The target is a nucleotidyltransferase domain-containing protein from Verrucomicrobiota.

Target sequence: MWDWLFQFIDPLERAGIPYALVGSVASSIYGEPRATNDLDVVIQIGANDAPRLLAAFPEKTFYVPPLDTIQTEAGRAHGAHLNVIALEGMTKADLYPLPADQRTWFERRRSIEVAGRKVWVAAPEAIILHKLLFHRESGGEKHLRDVRAMLATLGAELDRPWLDRELVRLGLALPLK

Starting minibinder sequence: GFLIFLFRDKSGKLASMLLNPAEKAEFYAKIRAAMAADPSAKSAPIEIKGVKLHVEFHGDDPEDVSIPYAV

Co-folded model of the target and the binder:
């Protein structure tokens, strides 16, 4: 049932690469589930970690970017993105090297139990911020629907003082009503 | 391509499903059929891989749906 997830998480854990699930899988955990074509994962790597990331995903099992692409993306300040594709089933993981200015978001990640195993998920406030940023860049009602569902489901469990400060800092607003 | 989604099973436990391209095509065909059978419906039960899912519509796009739980 969850092998599609663990096939990407297990390599990251074995390589000692800190990670957090983000995107619609994460918002499905906190809010209203929906279908997605992608697994989105923030990973904490720098350019010097590129050989370790490459080795974590053997070419017999995965399509992975070449070393110099990984080095370049892991060194970017913003907008870094890598794809890894599992050859069995052709499932895709979108790996996002952690931007330095989102380190405090990443530090708020939580562990949850999935099929008896520990899995790291970004804090719901960080998921809201990610989705609002994606919406600003690409539009689409899906991200706003995810945010509304999280707000409704979590309510007072959200750290609103923290979230509100980040919203002001980034020039973002919640899609209320 | 493939399709991934999470849903709550009958006991409220978080579950997941991976659909290969044929299963994905079957899933969307069933959603389209449900929409055509009742254009005013906001949801329908859709069975795929032996699981009956509550599927919520957000318009007339069968790919823009929520799947909160199994029924």
């Amino acid at each position: 049932m969850w092998d599609w997830l663990f096939q990407f998480i297990d390599p990251l854990e074995r390589a000692g690469i800190p990670y957090a699930l983000v995107g619609s899988v994460a918002s499905s955990i906190y809010g209203e589930p929906r279908a997605t074509n992608d697994l989105d994962v923030v990973i904490q790597i720098g350019a010097n970690d590129a050989p370790r990331l490459l080795a974590a995903f053997p070419e017999k099992t995965f399509y992975v970017p070449p070393l110099d692409t990984i080095q370049t993306e892991a060194g970017r300040a913003h907008g870094a993105h890598l794809n890894v594709i599992a050859l069995e089933g052709m499932t895709k993981a979108d790996l996002y090297p952690l931007p330095a200015d989102q380190r405090t978001w990443f530090e708020r990640r939580r562990s949850i139990e999935v099929a008896g195993r520990k899995v790291w998920v970004a804090a719901p406030e960080a998921i809201i911020l990610h989705k609002l940023l994606f919406h600003r860049e690409s539009g689409g009602e899906k991200h706003l629907r995810d945010v509304r569902a999280m707000l409704a489901t979590l309510g007072a469990e959200l750290d609103r003082p923290w979230l509100d400060r980040e919203l002001v800092r980034l020039g973002l607003a919640l899609p209320l009503k | 391509g493939f399709l991934i989604f999470l849903f709550r099973d009958k006991s409220g436990k978080l579950a997941s499903m991976l659909l290969n391209p044929a299963e994905k095509a079957e899933f969307y065909a069933k959603i389209r059929a449900a929409m055509a059978a009742d254009p005013s419906a906001k949801s329908a039960p859709i069975e795929i891989k032996g699981v009956k899912l509550h599927v919520e519509f957000h318009g007339d796009d069968p790919e823009d749906v929520s799947i909160p739980y199994a029924v």

Every structure and binding outcome described here comes from computation rather than experimental measurement.

## Arginine at position 56

The first mutant has arginine in place of Glu56, on the binder's fourth strand, where the glutamate lies near the similarly charged Glu32 of the target. The result is a predicted gain, and this mutant becomes the parent sequence. Arg56 forms a salt bridge with Glu32, so the likely reason is that a repulsion has become an attraction.

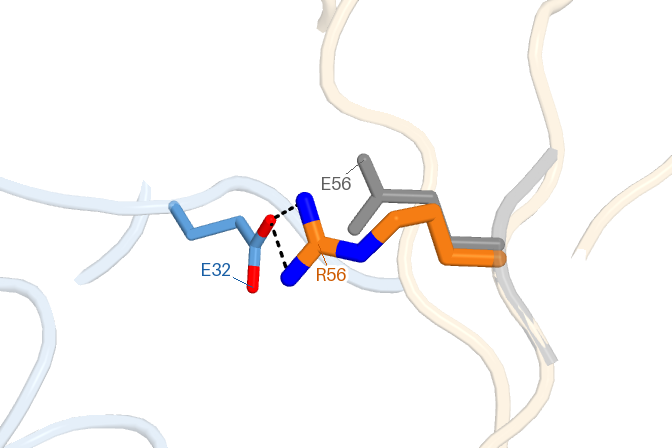
Arginine (orange) in place of binder Glu56 (gray), with target Glu32 in blue. Here and below, any dashes link polar atoms that lie close in one sampled model; only those that persist from model to model count as bonds in the text.

## Glutamine at position 6

Leu6, on the binder's first strand, rests against target Trp2, Val25 and Ser28. With glutamine in place of Leu6, the mutant is predicted to bind worse, and leucine stays. Glutamine still touches Trp2 and hydrogen-bonds to Ser28, but loses Val25. A polar amide probably suits this largely nonpolar patch poorly, even with a bonding partner available.

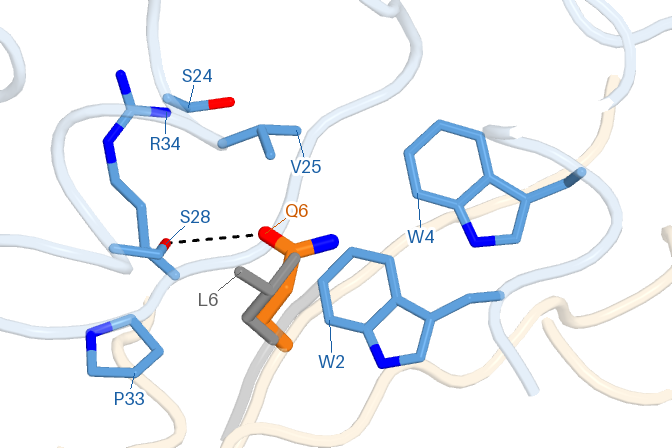
Glutamine in place of binder Leu6, among target residues including Trp2, Val25 and Ser28.

## Glycine at position 6

Glycine in place of Leu6 removes the side chain that meets target Trp2, Val25 and Ser28. The predicted loss is large, and the replacement is discarded. Gly6 only grazes target Pro33 and Arg34. The nonpolar patch is presumably left unfilled, and glycine's flexibility may also loosen the strand.

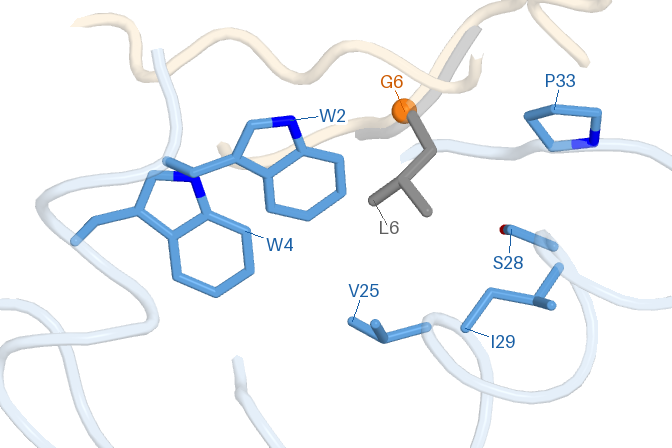
Glycine in place of binder Leu6, with target Trp2, Val25, Ser28 and Pro33 among the residues shown.

## Isoleucine at position 6

Isoleucine in place of Leu6 presents an isomer of leucine to the same three target residues. Predicted binding is essentially unchanged, so the parent sequence keeps leucine. Ile6 holds target Trp2 and Val25 but not Ser28, which suggests that nonpolar bulk matters more here than the exact branching.

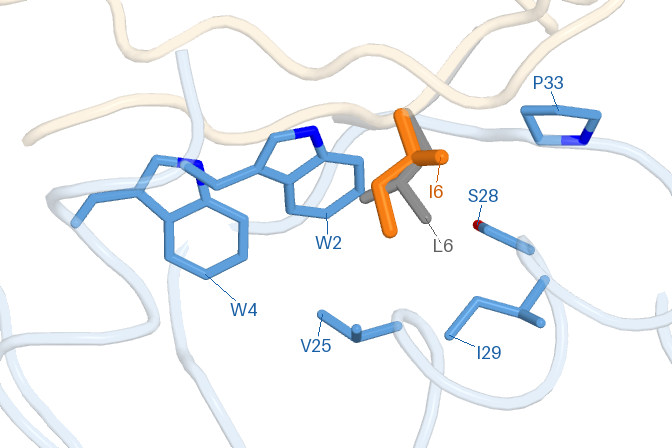
Isoleucine in place of binder Leu6, near target Trp2, Val25, Ser28 and Ile29.

## Positions 6, 16, 59 and 65

This mutant combines phenylalanine in place of Leu6, alanine in place of Ser16, aspartate in place of Gly59 and serine in place of Val65. In the parent sequence, Leu6 occupies its nonpolar patch, while Ser16, on the second strand, touches target Trp2 and hydrogen-bonds to target Trp4 and the Met1 backbone. Of the two loop residues, Gly59 has no persistent partner and Val65 brushes target Arg34 and Ala35.

Together the replacements are predicted to weaken binding, and none is kept. Phe6 adds contacts with target Trp4 and Pro33, Ala16 loses both hydrogen bonds, and the loop positions remain marginal. The lost bonds or crowding by the ring could be responsible, but their effects cannot be separated.

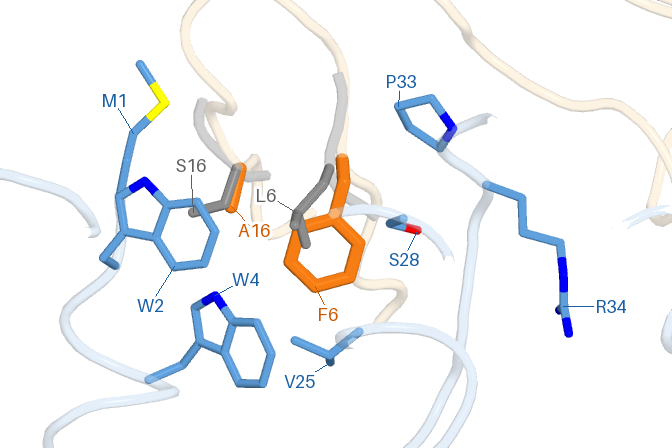
Phenylalanine in place of binder Leu6 and alanine in place of Ser16, near target Met1, Trp2, Trp4 and Val25.

## Isoleucine at position 68

Binder Pro68 sits in a loop and only skims target Glu32 and Pro33. Isoleucine in place of Pro68 has a neutral predicted effect and is not adopted. Ile68 lies against Glu32, and binder Ile67 now reaches target Arg34, but nonpolar contact with these charged residues probably offers little.

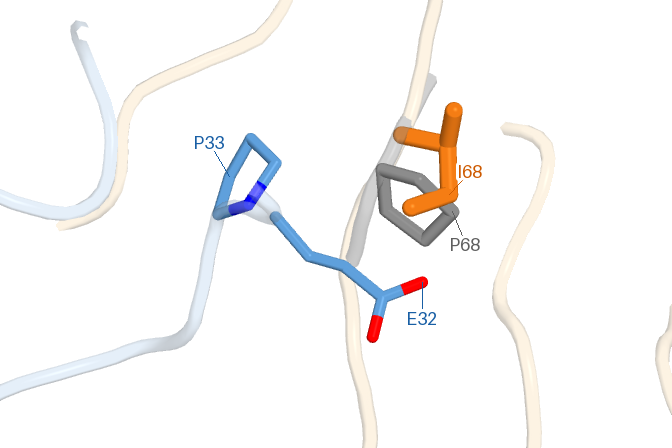
Isoleucine in place of binder Pro68, beside target Glu32 and Pro33.

## Glutamate at position 58

Glutamate in place of His58 alters a binder loop residue that leans on target Arg145. The predicted effect is negative, and histidine is retained. Glu58 makes a salt bridge with Arg145 but also approaches target Glu32, which loses a hydrogen bond from binder Ser66. The cost near Glu32 appears to outweigh the new ion pair.

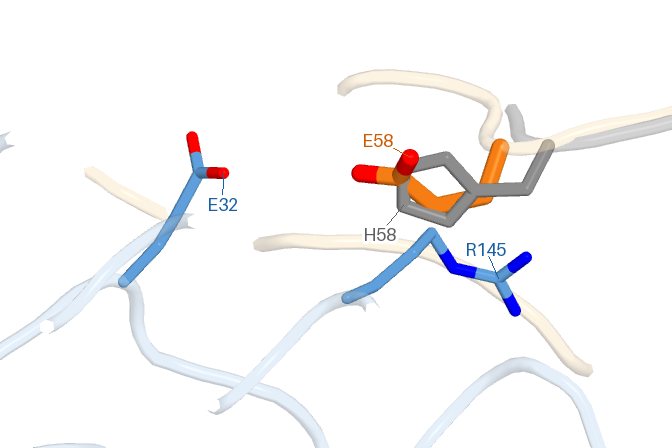
Glutamate in place of binder His58, with target Glu32 and Arg145.

## Histidine at position 24

Lys24, on the binder's first helix, hydrogen-bonds to target Asn37. The mutant with histidine in place of Lys24 is predicted to bind about as well as the parent sequence, which stands. His24 hardly reaches Asn37, implying that this hydrogen bond contributes little.

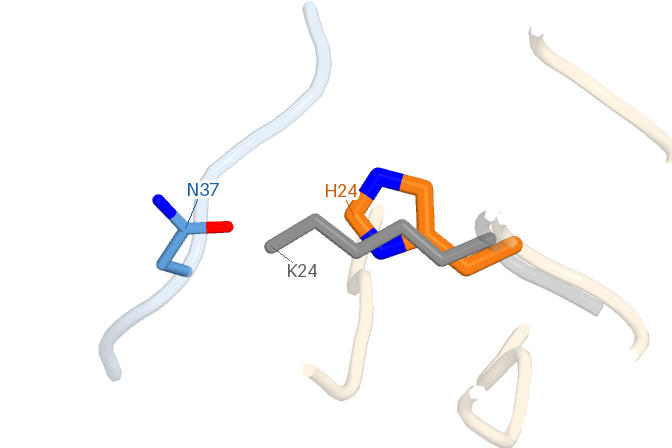
Histidine in place of binder Lys24, with target Asn37.

## Phenylalanine at position 3

Phenylalanine in place of Leu3 enlarges a first-strand side chain that contacts target Ala35 and Thr36. There is no appreciable predicted change, and leucine remains. The ring extends to target Asn37, while binder Lys24 loses its hydrogen bond to that residue. Other contacts shift too, and the gains and losses may cancel.

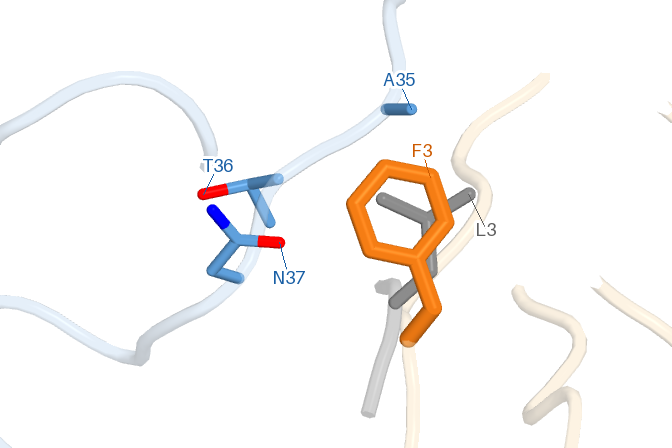
Phenylalanine in place of binder Leu3, alongside target Ala35, Thr36 and Asn37.

## Glutamine at position 2

Phe2, in the binder's N-terminal loop, lies against target Asn37, Thr91 and Lys92. Glutamine in place of Phe2 leaves predicted binding about level and is not carried forward. Gln2 hydrogen-bonds to target Thr91 and the Gly89 backbone, so polar bonds seem able to stand in for aromatic packing here.

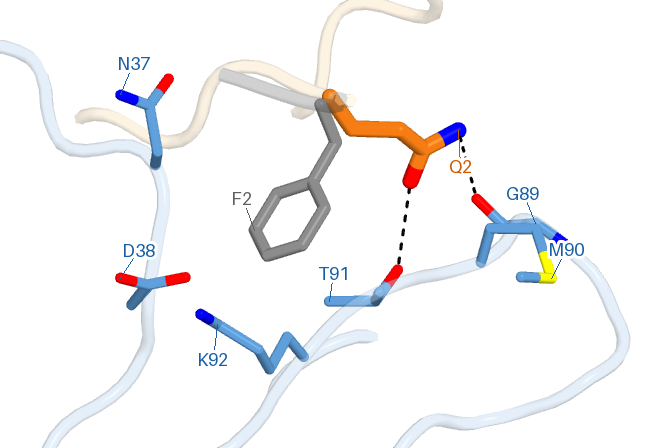
Glutamine in place of binder Phe2, near target Asn37, Gly89, Thr91 and Lys92.

## Positions 2, 3, 15 and 56

Here the binder carries alanine in place of Phe2, phenylalanine in place of Leu3, glycine in place of Ala15 and glutamine in place of Arg56. Phe2 and Leu3 start with the contacts just described, Ala15 on the second strand grazes target Trp2, and Arg56 pairs with target Glu32.

The combination gives a predicted loss and is set aside. Ala2 keeps only target Thr91, Phe3 keeps only target Ala35, Gly15 stays peripheral, and Gln56 has no lasting contact. The missing salt bridge is a plausible cause, given the earlier result at position 56, although reduced packing or a glycine within a strand could also contribute.

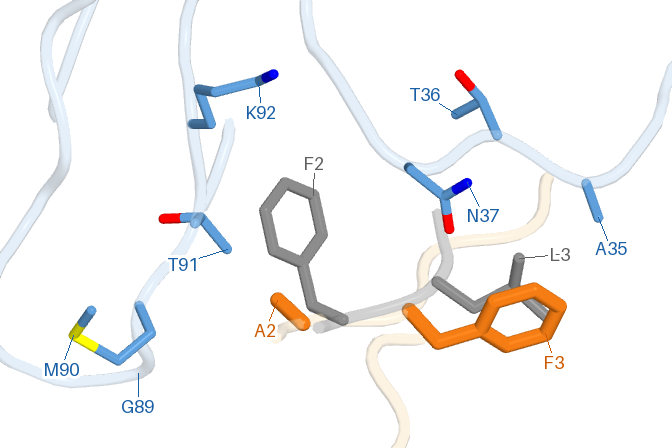
Alanine in place of binder Phe2 and phenylalanine in place of Leu3, near target Ala35, Asn37 and Thr91.

## Valine at position 18

Valine in place of Leu18 shortens a second-strand side chain that touches target Trp4 and Thr91. The predicted effect is neutral, leaving the parent sequence as it is. Val18 retains Trp4 and gives up Thr91, a contact that therefore seems dispensable.

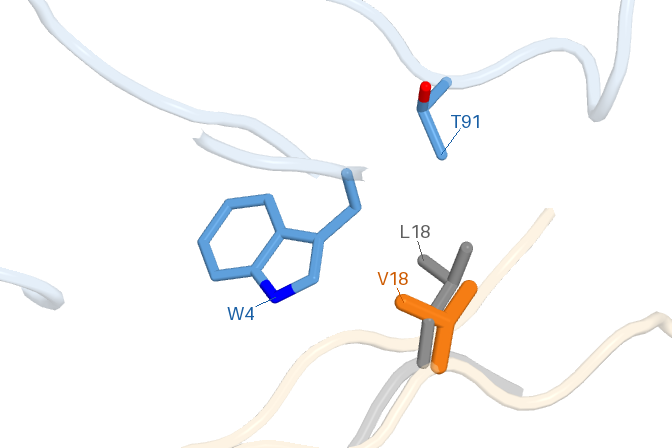
Valine in place of binder Leu18, with target Trp4 and Thr91.

## Leucine at position 68

Leucine in place of Pro68 again changes the loop residue that lightly touches target Glu32 and Pro33. This mutant is predicted to bind much as before, and proline stays. Like isoleucine, leucine settles against Glu32, supporting the view that extra nonpolar bulk is of little use at this spot.

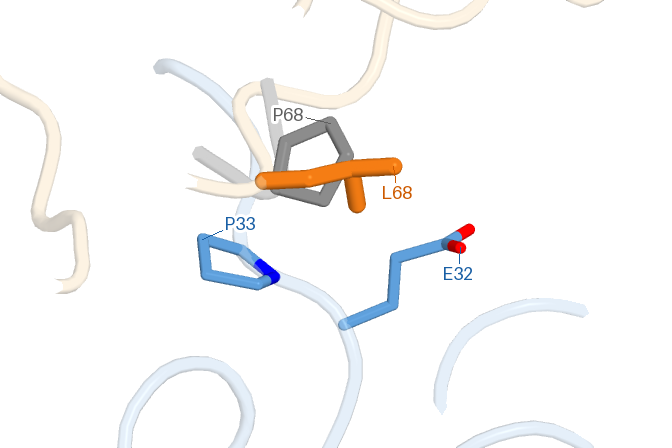
Leucine in place of binder Pro68, beside target Glu32 and Pro33.

## Leucine at position 5

Phe5, on the binder's first strand, rests on target Ala35. Leucine in place of Phe5 is predicted to strengthen binding greatly, and the mutant becomes the parent sequence. Leu5 touches the same alanine, so its own contacts do not explain the result. Elsewhere, binder Arg8 gains hydrogen bonds to the backbone of target Ser28 and Gly31, and binder Leu14 meets target Ile29. The smaller side chain may let the strand seat better, although the Ser28 and Ile29 contacts also appear in mutants with no predicted gain.

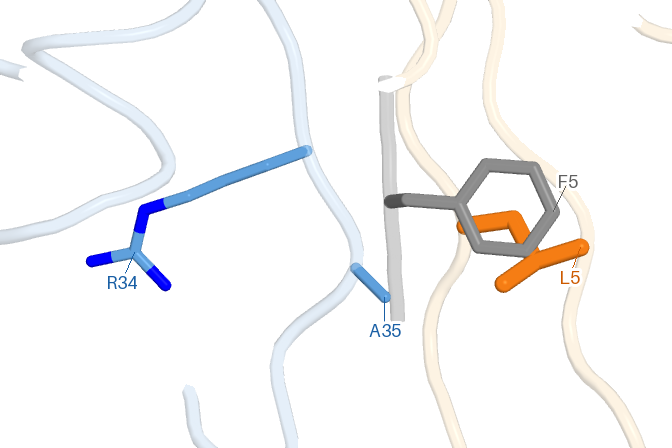
Leucine in place of binder Phe5, with target Arg34 and Ala35.

## Positions 6, 13, 47 and 58

This mutant has methionine in place of Leu6, glutamate in place of Lys13, proline in place of Glu47 and aspartate in place of His58. Beforehand, Leu6 contacts target Trp2, Val25 and Ser28 and shares a backbone hydrogen bond with target Arg34, while His58 touches target Arg145. Lys13 and Glu47, on the binder's second and third strands, have no regular contact with the target.

The predicted effect is positive, and all four replacements are kept. Met6 preserves leucine's contacts and adds target Ser24, perhaps because its flexible chain follows the patch more closely. Glu13, Pro47 and Asp58 make no sustained contacts, and Asp58, unlike the longer glutamate, shows no close approach to target Glu32. Binder Val65 also gains a backbone hydrogen bond with target Ala35, while binder Asp64 loses its salt bridge with Arg145. No single replacement can be given the credit.

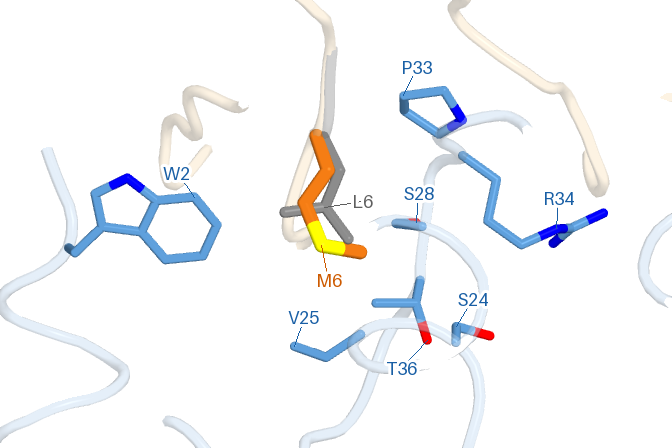
Methionine in place of binder Leu6, near target Trp2, Ser24, Val25, Ser28 and Arg34.

## The resulting design and the target's preferences

The best design is this last mutant, which is predicted to bind far better than the starting minibinder. It carries Leu5, Met6, Glu13, Pro47, Arg56 and Asp58.

Final sequence: GFLILMFRDKSGELASMLLNPAEKAEFYAKIRAAMAADPSAKSAPIPIKGVKLHVRFDGDDPEDVSIPYAV

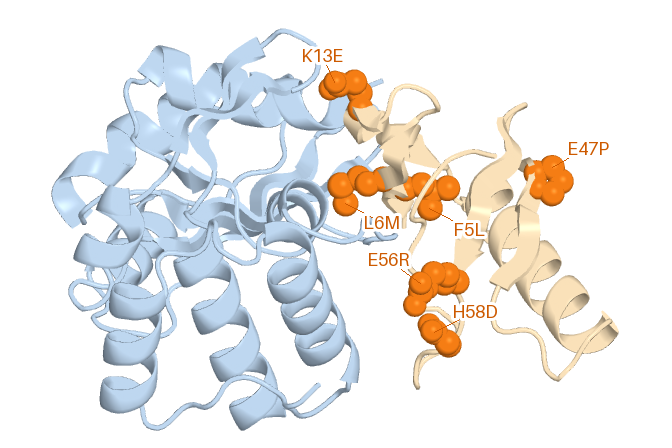
The final complex, with the target pale blue, the binder pale orange and the side chains that differ from the start as orange spheres.

The predictions favor a binder whose first strand lies along the target loop from Arg34 to Thr36, held by backbone hydrogen bonds from binder positions 4 and 6. Binder Val65 and Ile67 add backbone bonds to target Ala35 and Pro33. Position 6 calls for a sizeable aliphatic side chain against target Trp2 and Val25: leucine and isoleucine are comparable, and methionine belongs to the best combination. Leucine is strongly preferred to phenylalanine at position 5, and arginine to glutamate at position 56, opposite target Glu32. Binder Arg8 and Ser16 supply further hydrogen bonds, and Asp60 and Asp64 pair with target Arg145 and Lys142, though none of these is tested alone.

Binder positions 2, 3, 18, 24 and 68 accept the single replacements tried without predicted benefit. The predictions disfavor glutamine and especially glycine at position 6, along with acidic side chains that reach toward target Glu32, even when they gain a salt bridge with another residue.